# Side-chain swaps in a nanobody against a DUF3489 protein

The target is a DUF3489 domain-containing protein from Alphaproteobacteria.

Target sequence: MSDADDRIEIESITSPNHVQRVNRAKYMAMREALLPVLPKTAPGVTVAEAKAALLDHLSPDLFPGGAKAGWWLKAVQLDLEAKGVIARGSAKPVRLYRCA

Starting nanobody, numbered sequentially along the chain: QVQLVESGGGLVQAGGSLRLSCAASGFTSPIVKMAWYRQAPGKEREWVAAILVASGYTKYADSVKGRFTISRDNAKNTVYLQMNSLKPEDTAVYYCYVIAGGEYWGQGTQVTVSA

Backbone model:
């Protein structure tokens, strides 16, 4: 299998002209842990609540001891927002919910 | 004010069953997650089971899969842990854990499984 199968391109709502390539397995594991936490309607849950809620659902093989979970959560969040899968409200602190 | 009231612990023989309950009240933020942790003497607190409120998704530690079931009563904000086929290794203080605007822990309920 090629190295391209090990990577996935991600976008960022805060840097819309930048595309990053990241580890596919870690990206997908974080995405799978995050989406079930999020309500399907506004106002949603805070980023801090989502991070706390998903830690027990991360693969220990891919995130040993929860290592780098914050970085991966941020990367997946910004990508899913850029792709319209999740959204944030205007209130502070930021709340996330599923839109598609 | 926030309250987490745990019940259902006790002494049981190996192979027996117990049902733990945790009633959550006084929260001003929506509950995001309810979970059970346990701590055995001389060990670190470990996660046992969790339920995500938005999706109903449940997950279990490998050591309890097939024996324990987490469930939630939506009307009462109560989470349950049905523990079947109990083993002496399940002996621990069991803690309720809730995420709702913050993180909250119960005081714990003792479960003792005799051989």
């Amino acid at each position: 299998m090629s190295d391209a199968d090990d990577r996935i391109e991600i976008e960022s709502i805060t840097s819309p002209n930048h595309v990053q390539r990241v580890n596919r397995a870690k990206y997908m594991a974080m995405r799978e842990a995050l989406l079930p936490v999020l309500p399907k309607t506004a106002p949603g849950v805070t980023v801090a609540e989502a991070k706390a809620a998903l830690l027990d659902h991360l693969s220990p093989d891919l995130f040993p001891g929860g290592a780098k979970a914050g970085w991966w959560l941020k990367a997946v969040q910004l990508d899913l927002e850029a792709k319209g899968v999740i959204a944030r409200g205007s209130a502070k602190p930021v709340r996330l919910y599923r839109c598609a | 004010q926030v309250q987490l009231v745990e019940s259902g612990g006790g002494l049981v023989q190996a192979g027996g069953s117990l049902r733990l309950s945790c009633a959550a009240s006084g929260f001003t933020s929506p509950i995001v997650k309810m979970a059970w942790y346990r701590q055995a003497p001389g060990k670190e607190r470990e996660w046992v089971a969790a339920i995500l409120v938005a999706s109903g998704y449940t997950k279990y530690a490998d050591s309890v899969k097939g024996r324990f079931t987490i469930s939630r009563d939506n009307a009462k904000n109560t989470v349950y842990l049905q523990m079947n086929s109990l083993k002496p290794e399940d002996t621990a203080v069991y803690y309720c854990y809730v995420i709702a605007g913050g993180e909250y822990w119960g005081q714990g309920t003792q479960v003792t499984v005799s051989a």

All structures and binding effects here are computed estimates that await experimental confirmation.

1. Q: What does Y57L, in the binder's CDR2, do to the starting nanobody? A: Predicted binding is stronger. The tyrosine rests against target H57, whereas the leucine meets target P36. A flexible aliphatic side chain may suit the nonpolar proline ring. This design becomes the reference, the best so far, on which further swaps are made and judged.

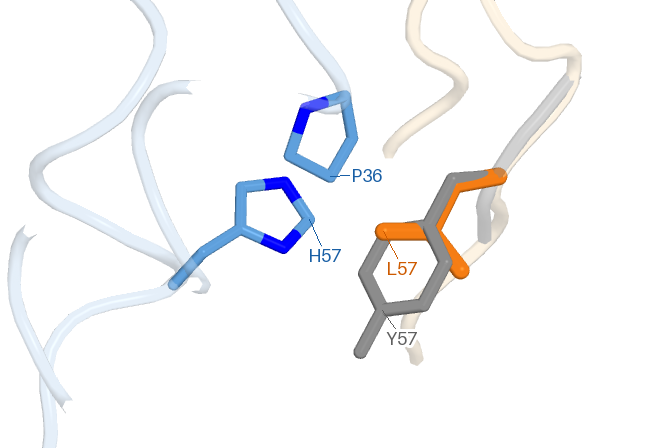
Y57L beside target P36 and H57, with the old side chain gray, the new one orange and target residues blue. In every panel, a dashed line is a polar contact in that particular model; the text goes by what most predictions agree on, which may be fewer bonds.

2. Q: How does K33Y/L52I, spanning CDR1 and CDR2, fare? A: It is predicted to weaken binding greatly. In the reference, binder K33 forms a salt bridge with target D56 and a hydrogen bond to the backbone of A53, while binder L52 nestles against target P36, V37 and H57. The variant cannot be placed reliably on the target, and neither swap can be blamed alone. The reference stands.

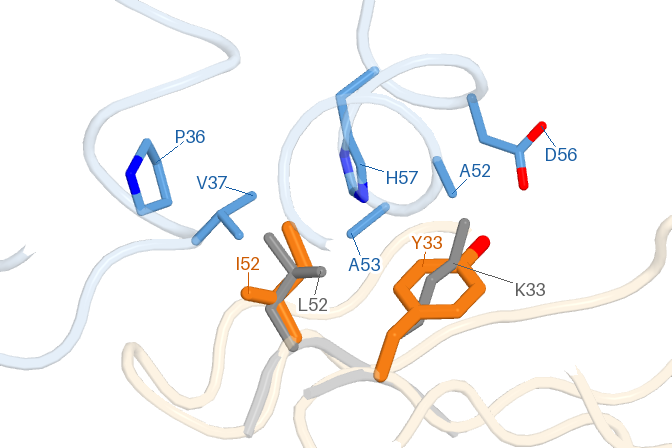
K33Y/L52I overlaid on the earlier pose, with target P36, V37, A53, D56 and H57.

3. Q: What about L52V by itself? A: Predicted binding is far weaker, so L52 stays. No dependable binding arrangement emerges. Valine is still hydrophobic, but it is shorter and branches closer to the backbone, so it probably cannot fill the space among target P36, V37 and H57 as leucine does.

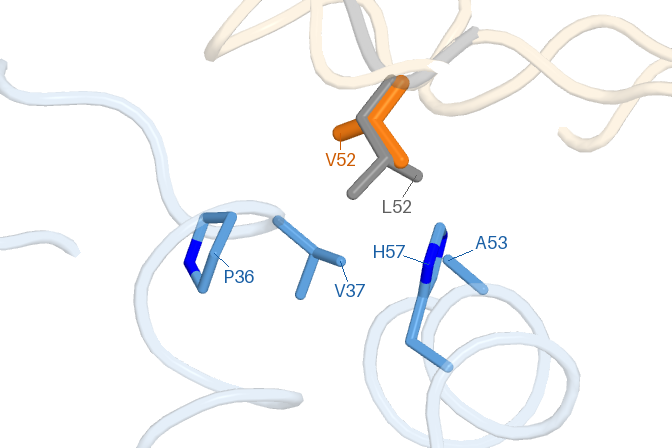
L52V with target P36, V37, A53 and H57.

4. Q: What follows from V53L/G101S, in CDR2 and CDR3? A: The pair is predicted to weaken binding and is dropped. Binder position 53 makes no lasting target contact either way, and position 101 keeps its backbone hydrogen bond to target E49. Elsewhere, binder L57 gains contact with target H57 and binder K59 with target D56, but binder K33 loses its hydrogen bond to target A53. That trade may be unfavorable.

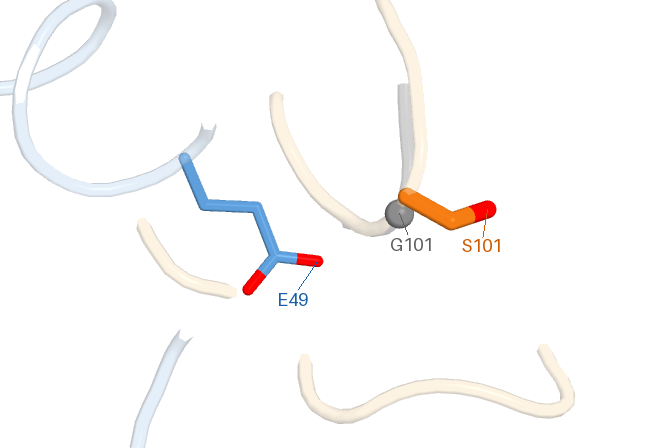
G101S beside target E49.

5. Q: Suppose CDR1 takes K33S. What then? A: Predicted binding falls steeply, and the swap is discarded. The modelled complex is too uncertain to read. Lysine lies along target A53 and extends to D56, and serine is probably too short to do either job, although it can form hydrogen bonds.

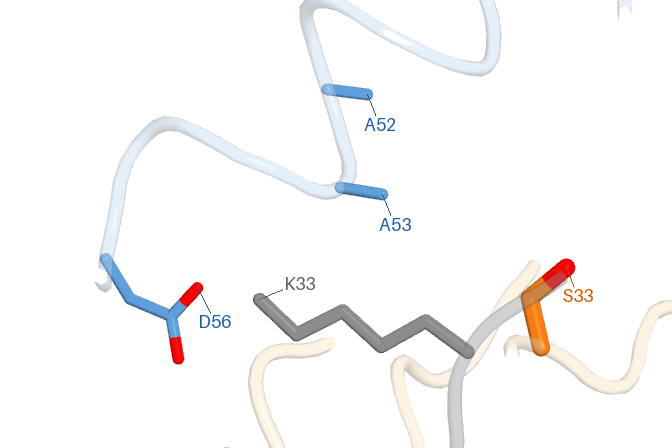
K33S with target A52, A53 and D56.

6. Q: How do the CDR1 and CDR3 swaps V32T/I99V compare with the reference? A: Predicted binding is much weaker, and neither is kept. Binder V32 normally leans on target V45 and E49, and binder I99 on target E49, A52 and A53. The variant has no trustworthy placement. Threonine puts a hydroxyl into a packing contact and valine shortens the reach of position 99, so either could be responsible.

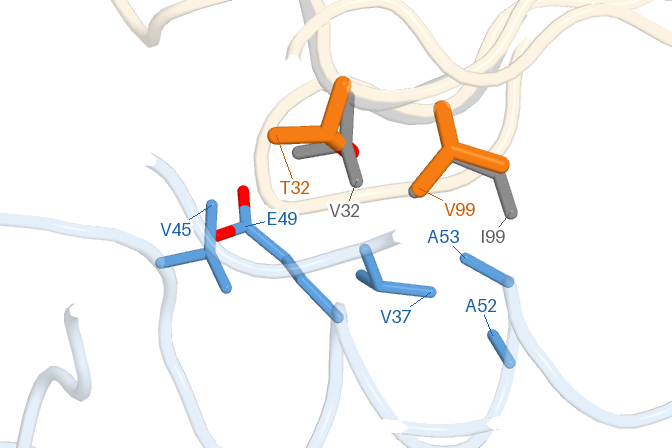
V32T/I99V overlaid on the earlier pose, with target V37, V45, E49, A52 and A53.

7. Q: What is the effect of S55K in CDR2? A: It is predicted to weaken binding sharply. Binder S55 sits against target P36 and hydrogen-bonds to its backbone. With lysine, no clear binding mode appears, perhaps because a long, charged side chain cannot fit where a small hydroxyl approaches the main chain so closely. S55 remains.

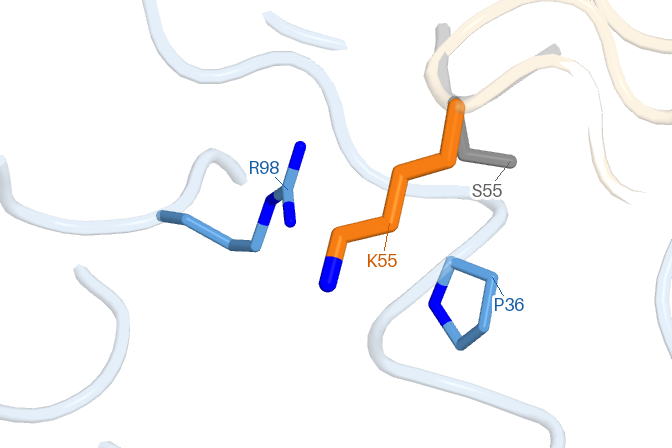
S55K with target P36 and R98.

8. Q: What happens when A50S/G56S puts two serines into CDR2? A: Predicted binding is stronger. Binder A50 has no consistent target contact, but S50 forms a hydrogen bond to target H57. Binder position 56 has no regular partner before or after. The new bond is a plausible explanation, though this comparison does not separate the swaps. Both join Y57L in the reference.

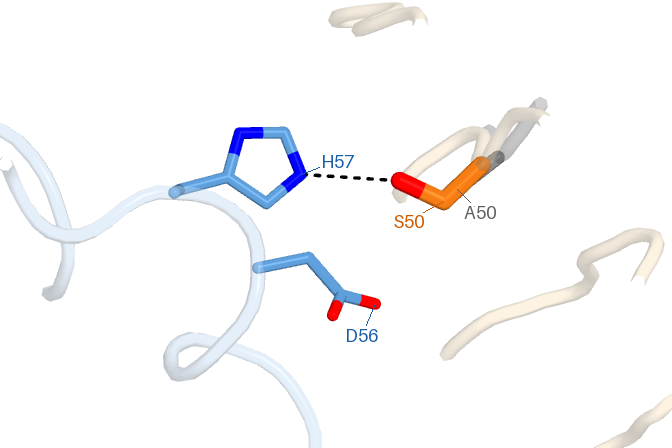
A50S with target D56 and H57.

9. Q: Where does L57I/G101L, in CDR2 and CDR3, lead? A: To weaker predicted binding, so the reference holds. Binder L57 by now touches both target P36 and H57, while isoleucine reaches only P36. Binder L101 preserves the backbone hydrogen bond to target E49. The cost could come from the missing histidine contact, from replacing a flexible glycine, or from both.

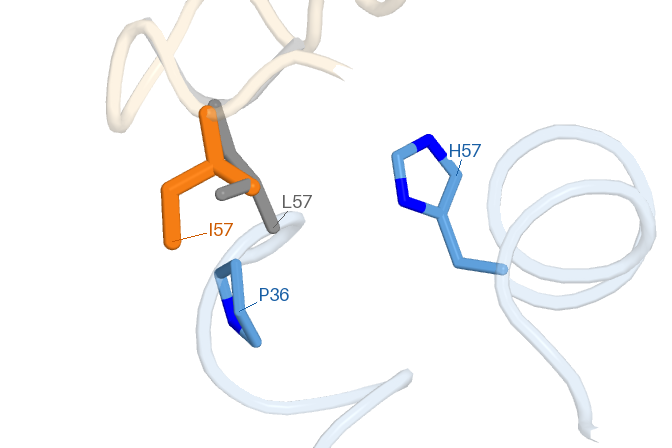
L57I with target P36 and H57.

10. Q: How does CDR2 respond to S50Q/S55G? A: Binding is predicted to be far weaker, and both serines stay. In the reference they hydrogen-bond to target H57 and the backbone of P36, respectively. The variant's position is unresolved. Glycine removes the hydroxyl at binder position 55, and glutamine may be too long for position 50, but their shares of the loss are unknown.

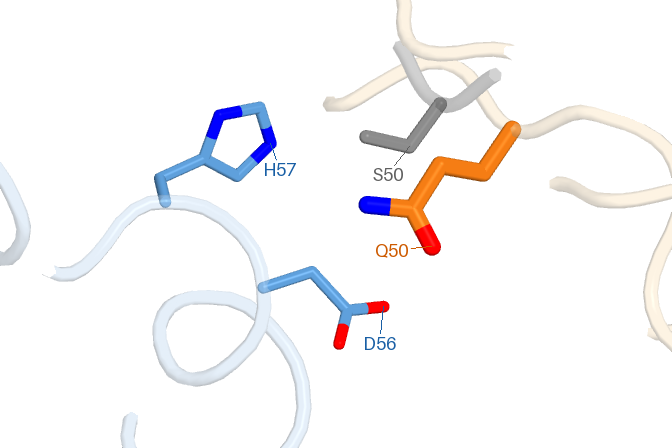
S50Q with target D56 and H57.

11. Q: And S50H alone? A: This swap is predicted to weaken binding severely and is set aside. The serine's hydrogen bond to target H57 gives way to a histidine that only grazes target D56, and binder framework residue W47 loses its packing against D56. The ring probably crowds a site better suited to a small side chain.

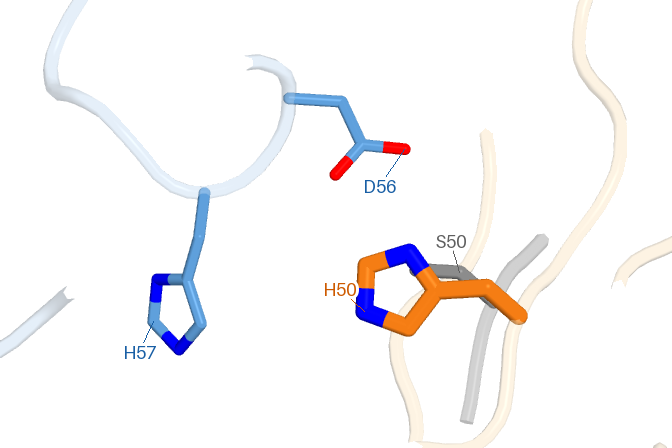
S50H with target D56 and H57.

12. Q: What does G101S do on its own in CDR3? A: Predicted binding is weaker, so glycine is retained. The backbone hydrogen bond to target E49 fades to a marginal contact. That bond survives in designs 4 and 9, which also replace G101 and also fare worse, so its loss may not be the whole story. Glycine may allow a loop shape that other residues adopt less easily.

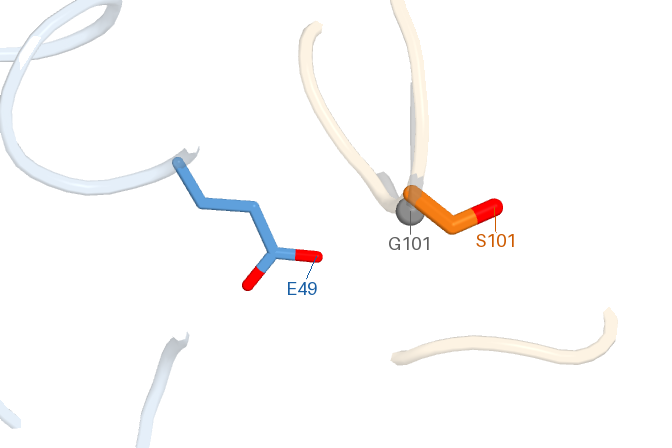
G101S near target E49.

13. Q: What comes of adding one carbon in CDR1 with V32I? A: It is predicted to weaken binding. Isoleucine meets target V45 and E49 just as valine does, so the contacts do not explain the difference. The reference keeps V32.

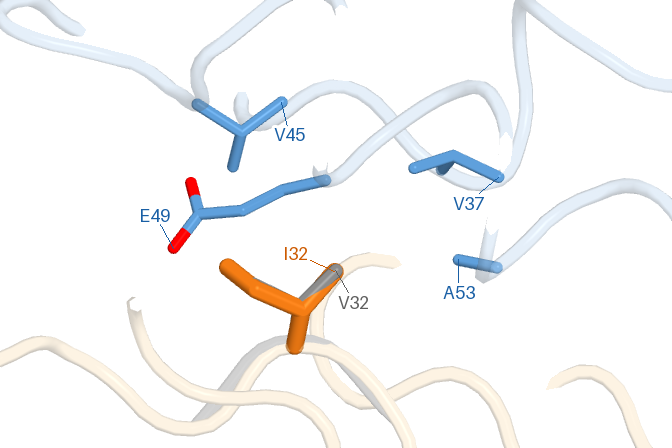
V32I with target V37, V45, E49 and A53.

14. Q: What if V32Q/G101K brings longer, polar side chains to CDR1 and CDR3? A: Predicted binding is much weaker, and the pair is rejected. Binder V32 and G101 both engage target E49 in the reference, but the variant settles into no convincing complex. Any attraction between lysine and that glutamate is presumably outweighed by losing valine's compact fit against target V45, glycine's flexibility, or both.

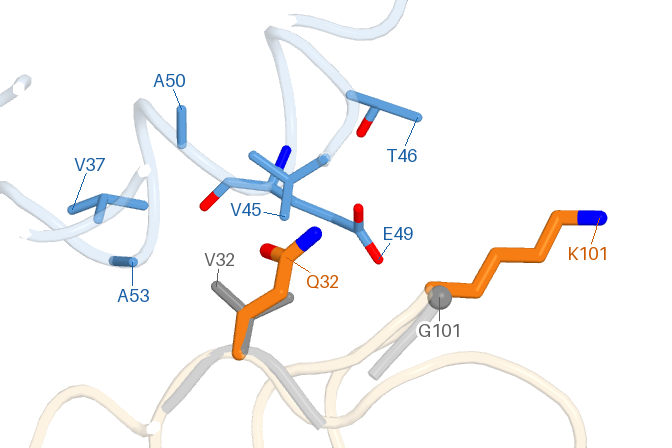
V32Q/G101K overlaid on the earlier pose, with target V45, E49 and their neighbors.

15. Q: How does K33Y/E103K, also in CDR1 and CDR3, turn out? A: It is predicted to strengthen binding and becomes the reference. Binder Y33 gives up lysine's salt bridge and backbone hydrogen bond, but lies against target A53 and D56 and hydrogen-bonds to D56. Binder S50 switches its hydrogen bond from target H57 to D56, while binder L52 and K59 gain contacts with target A53 and D56, respectively. Binder position 103 only brushes target A52 either way. Closer packing around D56 may explain the gain, although the charge reversal could contribute. K33Y also appears in design 2, which suggests that L52I or the different surrounding sequence causes the trouble there.

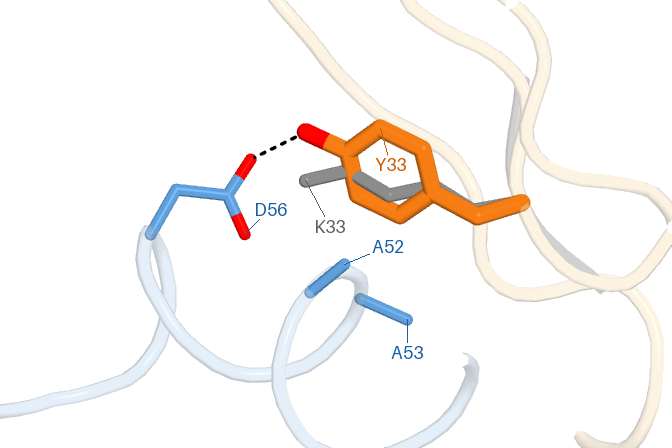
K33Y with target A52, A53 and D56.

16. Q: What results from S50N/K103I, in CDR2 and CDR3? A: Predicted binding drops a long way, and neither swap carries forward. Binder N50 hydrogen-bonds to target H57 instead of D56, and binder I103 loses the faint contact with target A52. Binder Y33 and K59 no longer pack against D56, and binder W47 loses the hydrogen bond it makes to D56 in the reference. The larger amide may disrupt this cluster, though K103I could share the blame.

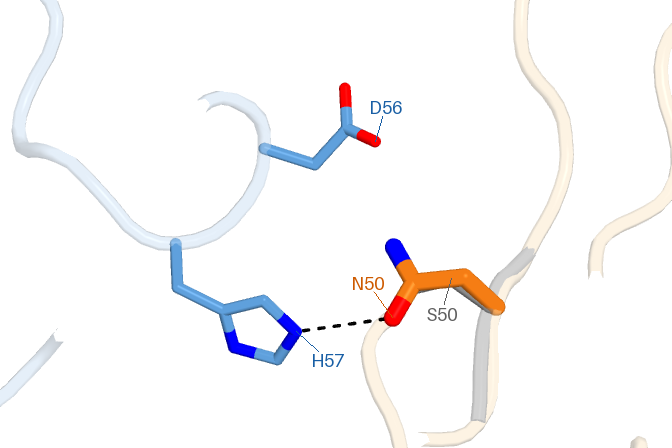
S50N with target D56 and H57.

17. Q: What does a return to alanine, S50A, do? A: Predicted binding is weaker, so S50 stays. Alanine cannot make serine's hydrogen bond to target D56 and scarcely reaches target H57. Binder Y33 shifts its packing and hydrogen bond from D56 to H57. In the binder framework, W47 loses its hydrogen bond to D56 while Y37 gains one. This single swap suggests that the serine hydroxyl helps organize its neighbors around the aspartate.

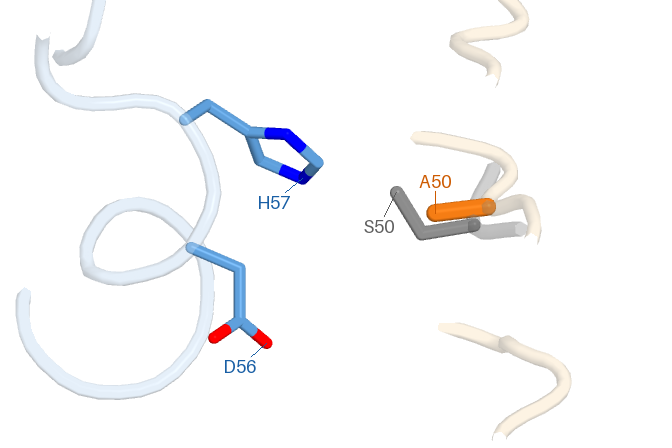
S50A with target D56 and H57.

18. Q: How does P30S in CDR1 affect the design? A: Predicted binding is essentially unchanged. Proline and serine each make only glancing contact with target E49, so this position probably lies at the edge of the interface. The reference keeps P30.

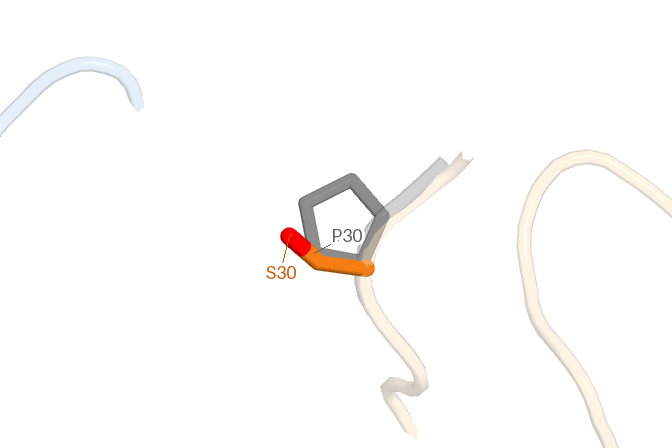
P30S, with no target residue close enough to be drawn.

The best overall is design 15, which carries K33Y/A50S/G56S/Y57L/E103K. Its predicted binding is far stronger than that of the starting nanobody, and its interface is modelled with confidence.

Final sequence: QVQLVESGGGLVQAGGSLRLSCAASGFTSPIVYMAWYRQAPGKEREWVASILVASSLTKYADSVKGRFTISRDNAKNTVYLQMNSLKPEDTAVYYCYVIAGGKYWGQGTQVTVSA

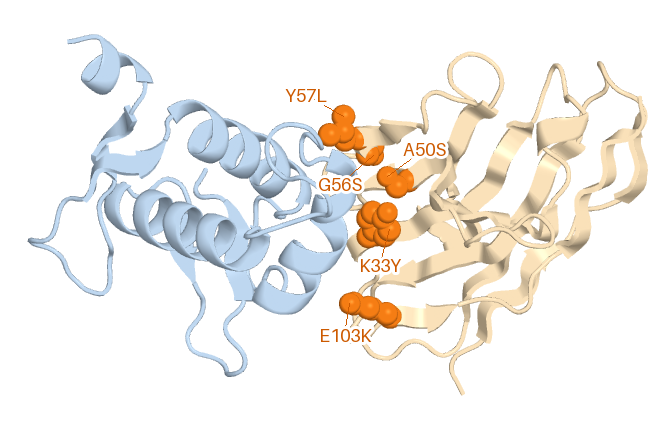
The whole final complex, with the target pale blue, the binder pale orange and side chains that differ from the start as orange spheres.

What does this target want from a binder? The predictions favor a cluster of hydrogen-bond donors around target D56, supplied by binder Y33, W47 and S50, with K59 packed alongside. Position 33 appears to need reach but not necessarily charge. Position 50 does best with a small hydroxyl: alanine is worse, and every design with a larger residue there is far worse.

Around target P36, V37 and H57, the predictions favor leucines at binder positions 52 and 57, with S55 bonding to the target backbone and A54 resting on target P39. Along target V45, E49, A52 and A53, they favor keeping the binder's hydrophobic V32 and I99, together with G101 and its backbone hydrogen bond to E49. The evidence for I99 comes only from a paired swap, and binder W47, A54 and K59 are never varied.

The predictions argue against shortening binder positions 33 or 52, enlarging positions 32, 50 or 55, and giving position 101 a side chain. Even swaps as conservative as L52V and V32I weaken predicted binding, so a hydrophobic side chain here also seems to need a closely matching shape.